# Reshaping a minibinder against a viral aldolase

We start with a helical minibinder of 94 residues, which lays its second and third helices across the strands of its target and reaches a neighbouring helix. The target is a fructose-bisphosphate aldolase from a viral metagenome, possibly just one domain of it.

Target sequence: MNYNEACDGISKAAKMAGYVALNIDYHGNIRGPGRYVASAKSPNANNVRVTLASTGSYLNMYREAREYLETI

Starting design: SRALERIRAIAESLIEEVAAAGDPSYAVPMKELLQLRGYITKLLDGGEAEGLSPEELRGYIFVFKLQIRMLTKEIREVAEDVREAEAAEAAASQ

Backbone model:
């Protein structure tokens, strides 16, 4: 699974859960691994932006974000 | 709401922990913690919680509890990365 496939998978899962305004970004870190952060607006909390996943690997970002979205 | 006050207290405790660590590797979880505290503070101190239905309040509590769980896990992952970086730096100094 490449990065674009991971992002598309998260996007599909977010739409299925009613989450909007998905954002996926990478935050570099001078001292160690950077972090991939997926966030979106939650229908359960009046569209407050919440973190779906924040981790050093985009594969882990994909797994964690899907787990969040499929568990809610 | 008592539940929102407890969640805010947990977020504040995590903010203090991360600030005390003082490592730039925590920048992402620190930003997320500050945002979470900001949302809860707005609800409690801004009076918005008083206008919520029980269902709306439960939705906020559900989401914020999940955010605390994810942030706690994230902070532990960063702490492990920092310990590994410090060990590598110490080894390289020999």
């Amino acid at each position: 699974m490449n990065y674009n496939e991971a992002c598309d998978g998260i996007s599909k899962a977010a739409k299925m859960a009613g989450y909007v305004a998905l954002n996926i970004d990478y935050h570099g870190n001078i001292r160690g691994p950077g972090r991939y952060v997926a966030s979106a607006k939650s229908p359960n909390a009046n569209n407050v932006r919440v973190t779906l996943a924040s981790t050093g690997s985009y594969l882990n970002m994909y797994r964690e974000a899907r787990e969040y979205l499929e568990t809610i | 709401s008592r539940a929102l006050e407890r969640i805010r207290a947990i977020a504040e405790s995590l903010i203090e922990e991360v600030a005390a660590a003082g490592d730039p590797s925590y920048a992402v979880p620190m930003k997320e913690l500050l945002q979470l505290r900001g949302y809860i503070t707005k609800l409690l101190d801004g009076g918005e919680a008083e206008g919520l239905s029980p269902e709306e309040l439960r939705g906020y509590i559900f989401v914020f509890k999940l955010q605390i769980r994810m942030l706690t896990k994230e902070i532990r992952e960063v702490a492990e990365d920092v310990r590994e970086a410090e060990a590598a730096e110490a080894a390289a100094s020999q």

In the middle of the interface, the binder's E32, Q67 and M70 gather around target T51. To one side, binder Y60 and V63 rest against the target loop around A45. To the other, the binder's acidic residues pair with target R31 and R35. Every structure and outcome here is a model prediction, so experiments might tell a different story.

Each variant is built on the working design, the best so far, and compared with it.

## E32R and V78I

The first variant, E32R with V78I, comes out behind in the prediction. Arginine keeps the hydrogen bond to target T51, but I78 only grazes target R35, where valine sat snugly. Binder K73 also loses its salt bridge to target E64. Either swap could be responsible.

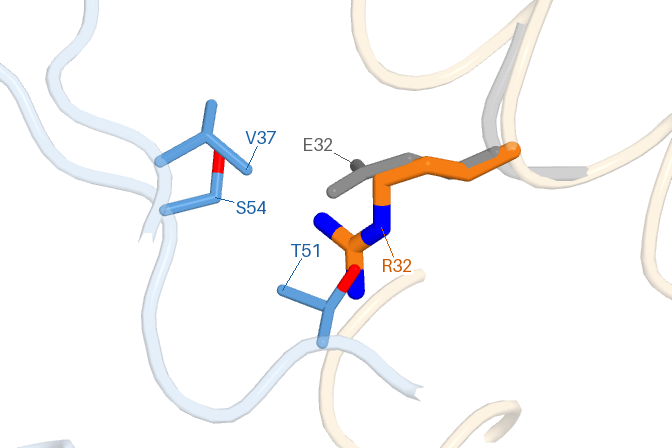
E32R near target V37, T51 and S54, with the old side chain gray, the new one orange and target residues blue. In every panel, a dashed line is a polar contact in that particular model; only those that persist from model to model count as bonds in the text.

## P29E and M70N

With P29E and M70N, computed binding drops steeply, and the model cannot place the binder reliably. P29 has no lasting target contact, whereas M70 covers target T51, L52, A53 and Y68. A polar asparagine may suit that patch poorly, though replacing the proline could also matter.

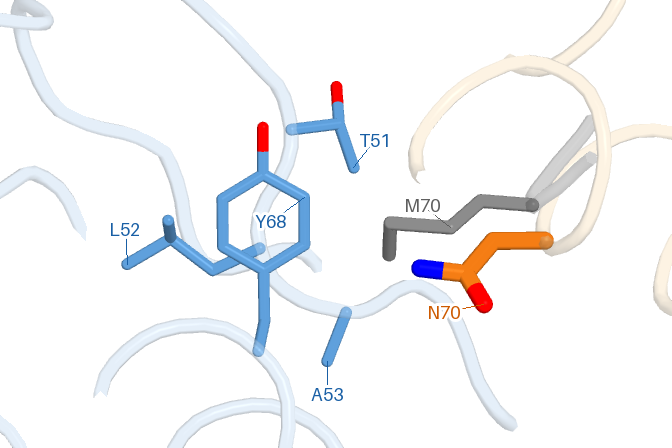
M70N with target T51, L52, A53 and Y68.

## Y60F and E77R

Pairing Y60F with E77R ranks worse. Phenylalanine keeps the tyrosine's contacts with target A45 and N46. Position 77 trades a salt bridge with target R35 for one with E64, while binder M70 slips off target L52 and Y68. The charge reversal seems the likelier cause, although it is not tested alone.

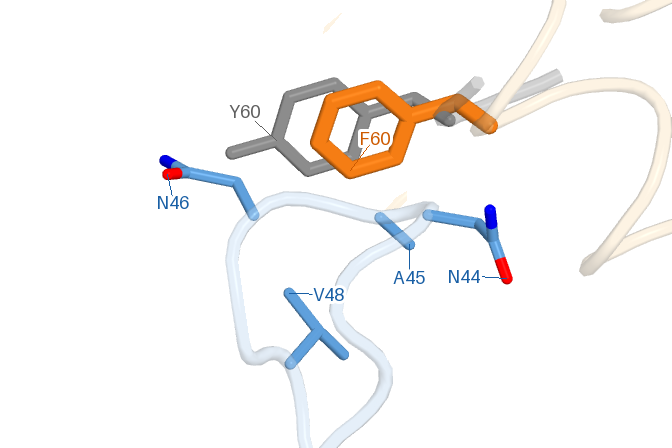
Y60F beside target N44, A45, N46 and V48.

## D23R

On its own, D23R is predicted to be very harmful. The aspartate, in a binder loop, forms a salt bridge with target R31, and arginine finds no stable partner. Replacing an attraction with a like charge probably explains the loss.

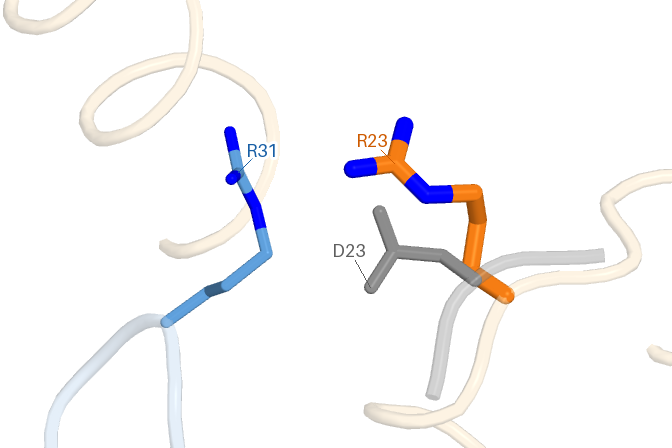
D23R and target R31.

## P29Y, D81V and V82I

Together, P29Y, D81V and V82I rank far worse, leaving the binder's placement uncertain. In the working design, D81 lies against target P33 and V82 only brushes target R31. Both variants that replace P29 fare badly, but each carries other swaps, so the proline's role stays open.

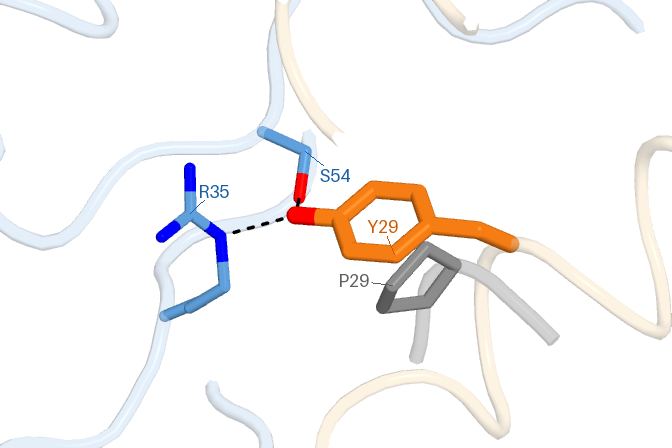
P29Y near target R35 and S54.

## L66M

L66M is predicted to be harmless, with no clear gain. Leucine leans on Y68 in the target's helix, and methionine holds that contact while reaching target I72. Either hydrophobic side chain seems to serve, so we keep leucine.

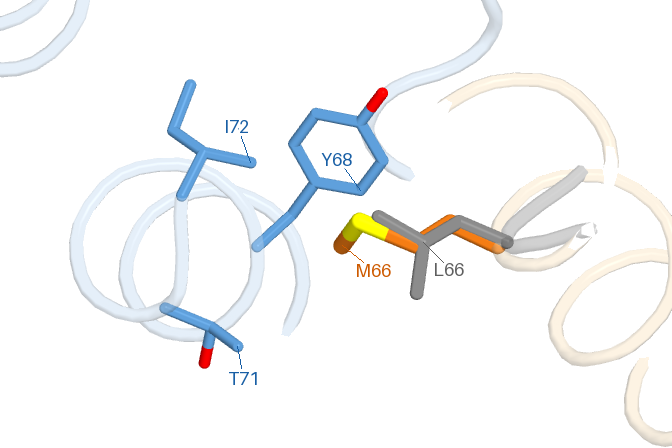
L66M alongside target Y68, T71 and I72.

## V28Q

Computed binding goes down with V28Q. Glutamine retains valine's contact with target H27 and adds V37, but binder E74 no longer nestles against target R35, and binder D81 leaves P33. A longer, polar side chain here may nudge the third helix out of place.

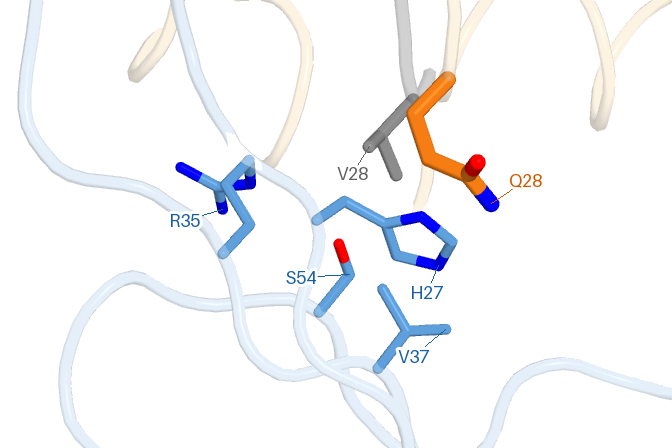
V28Q among target H27, R35, V37 and S54.

## E32K

The single swap E32K is predicted to diminish binding sharply. Glutamate hydrogen-bonds to target T51, whereas with lysine no dependable arrangement emerges. Taken with the earlier arginine variant, this suggests that positive charge is unwelcome at this spot on an arginine-rich face.

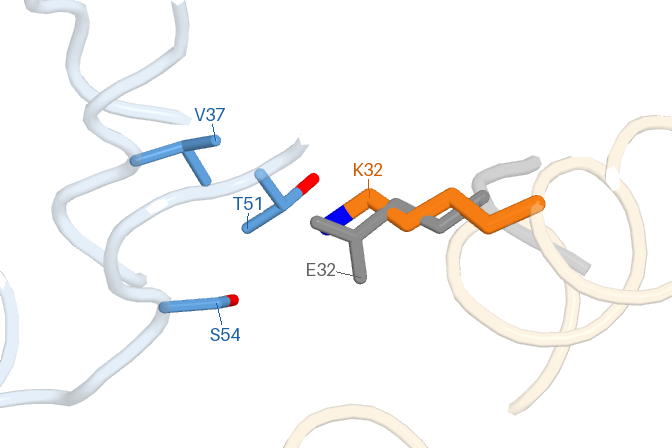
E32K with target V37, T51 and S54.

## Y60F, F62E and E84A

Combining Y60F, F62E and E84A leaves the prediction about level, and none is kept. F60 again touches target A45 and N46, E62 gives up the contact with target I72, and position 84 has no steady partner either way. Unless the effects cancel, the tyrosine hydroxyl and the I72 contact look dispensable.

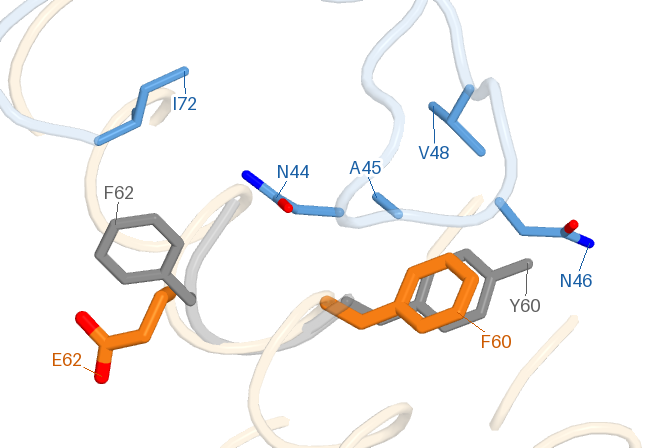
Y60F and F62E with target N44, A45, N46, V48 and I72.

## Q35R

Q35R is predicted to boost binding. The glutamine on helix 2 has no lasting contact, but arginine lies along target R49 and hydrogen-bonds to T51. Binder Y39 also gains a hydrogen bond to the backbone of target R49. Arginine's reach apparently outweighs the nearby like charge, and it joins the working design.

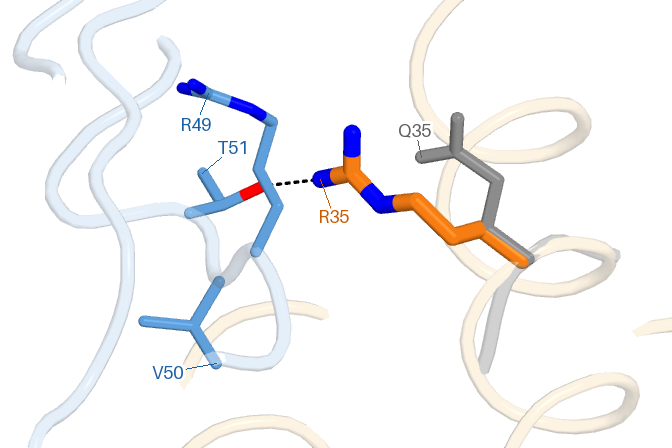
Q35R beside target R49, V50 and T51.

## M70V and E74A

M70V with E74A comes out far ahead in the prediction. Valine still touches target T51 and Y68 but releases L52. Alanine stays against target S54, giving up the hydrogen bond there and the salt bridge to target R35.

Meanwhile, binder E32 gains a hydrogen bond to target S54, and binder E77 gains one to T55. Smaller side chains may let helix 3 settle closer to the strands. We cannot divide the credit, and both swaps carry forward.

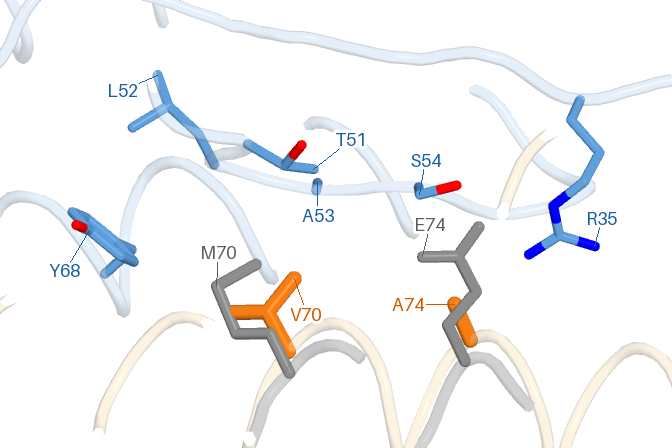
M70V and E74A facing target R35, T51, L52, A53, S54 and Y68.

## E32K and D81Q

On this updated design, E32K with D81Q ranks much worse, and the model finds no convincing placement. The swaps remove the glutamate that bonds to target T51 and S54, and the aspartate against P33. Lysine's earlier showing suggests it could account for this alone.

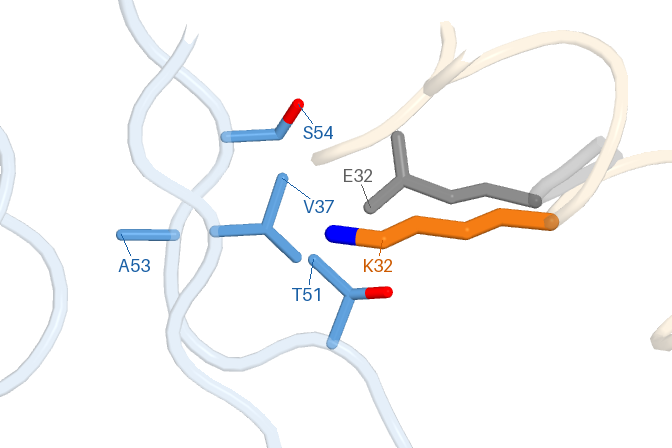
E32K near target V37, T51, A53 and S54, with the variant laid onto the earlier design's pose.

## V28P

Computed binding hardly moves with V28P. Proline, compact and nonpolar like valine, touches the same target residues, H27 and R35. Binder D81 gains a salt bridge to target R35, but the hydrogen bonds from binder E32 to S54 and binder R35 to T51 disappear. The changes may offset each other, and valine stays.

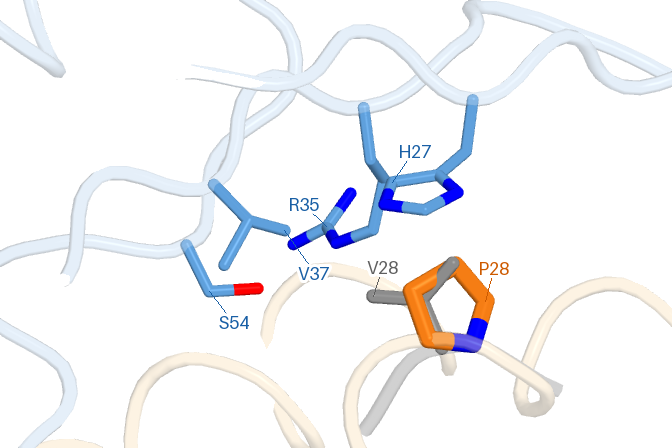
V28P among target H27, R35, V37 and S54.

## Y60Q and K73E

Y60Q with K73E falls far behind in the prediction, with no trustworthy binding geometry. One swap removes the ring against target A45 and N46. The other turns target E64's salt-bridge partner into a like charge. Either could plausibly unsettle the interface.

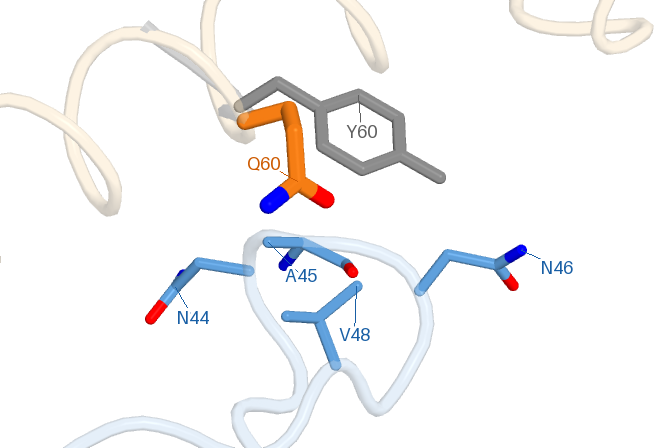
Y60Q by target N44, A45, N46 and V48, with the variant laid onto the earlier design's pose.

## S25E, Y60A and V78D

The trio S25E, Y60A and V78D is predicted to be strongly harmful. E25 preserves the hydrogen bond to target N29, and D78 makes a salt bridge with target R35. A60 loses target N46 but forms a backbone hydrogen bond with N44.

Elsewhere, hydrogen bonds to target T51, S54 and G56 vanish. Losing the ring may shift the binder, though no swap is isolated.

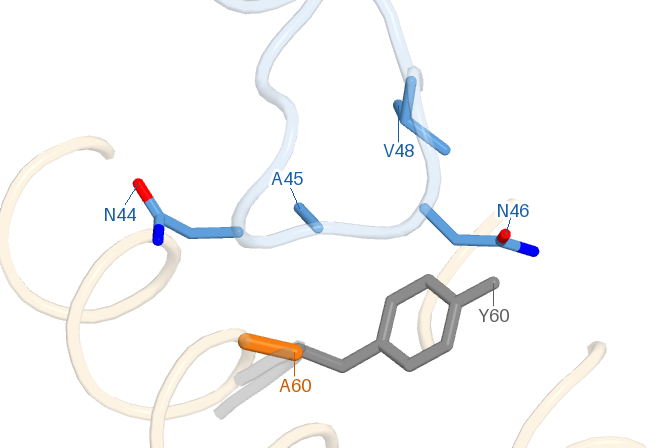
Y60A beside target N44, A45, N46 and V48.

## A11V, S25L and G59S

The trio A11V, S25L and G59S is predicted to be helpful. Leucine exchanges serine's hydrogen bond to target N29 for a broader fit against N29, R31 and G32. S59 hydrogen-bonds to the backbone of target N44, which glycine only skims. Position 11, on helix 1, makes no steady contact before or after.

Binder D81 also gains a salt bridge to target R35. A closer grip on both target loops may explain the gain, and all three swaps are kept together.

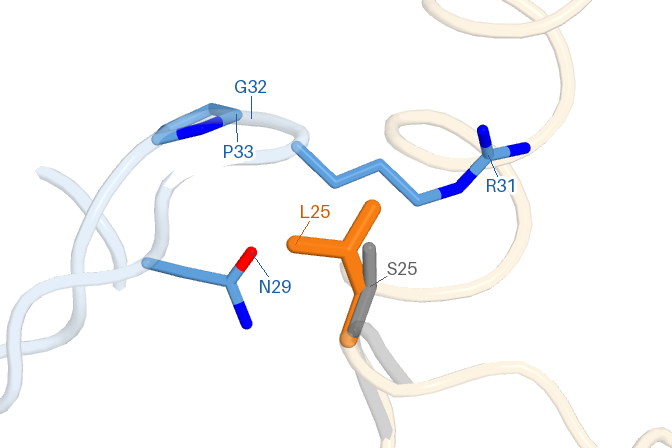
S25L against target N29, R31, G32 and P33.

## What this target wants

That last variant is the best overall. It carries A11V, S25L, Q35R, G59S, M70V and E74A, ranks far better than the start, and has a confidently predicted interface.

Final design: SRALERIRAIVESLIEEVAAAGDPLYAVPMKELLRLRGYITKLLDGGEAEGLSPEELRSYIFVFKLQIRVLTKAIREVAEDVREAEAAEAAASQ

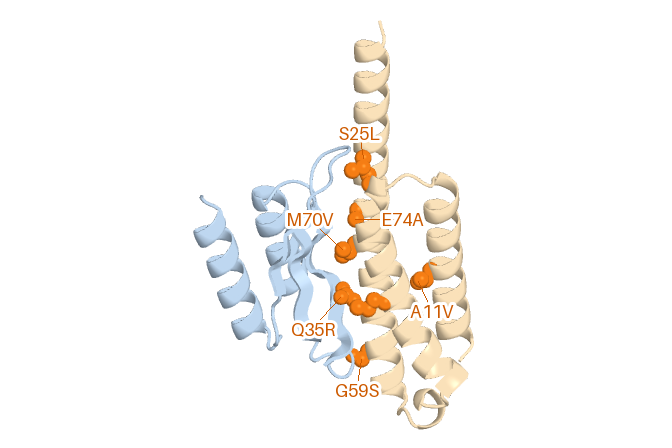
The final complex, with the target pale blue, the binder pale orange and side chains that differ from the start as orange spheres.

At the centre, the predictions favor hydrogen bonds to target T51 and S54, supplied by binder E32, R35 and Q67. Beside these, they favor the small, nonpolar pair V70 and A74. Binder position 28 suits a compact nonpolar residue, and position 66 accepts leucine or methionine against target Y68.

Around the edges, the favored design matches charges: binder D23 and E89 face target R31, binder E77 and D81 face target R35, and binder K73 faces target E64. With less certainty, since these swaps come in groups, the predictions favor leucine at binder position 25, serine at 59 and an aromatic ring at 60.

The clearest things to avoid are arginine at binder position 23, lysine at 32 and glutamine at 28. Charge reversals at 73 or 77, asparagine at 70 and replacements for P29 are also suspect. Added contacts alone are a poor guide: the predictions favor those that leave the central hydrogen bonds intact.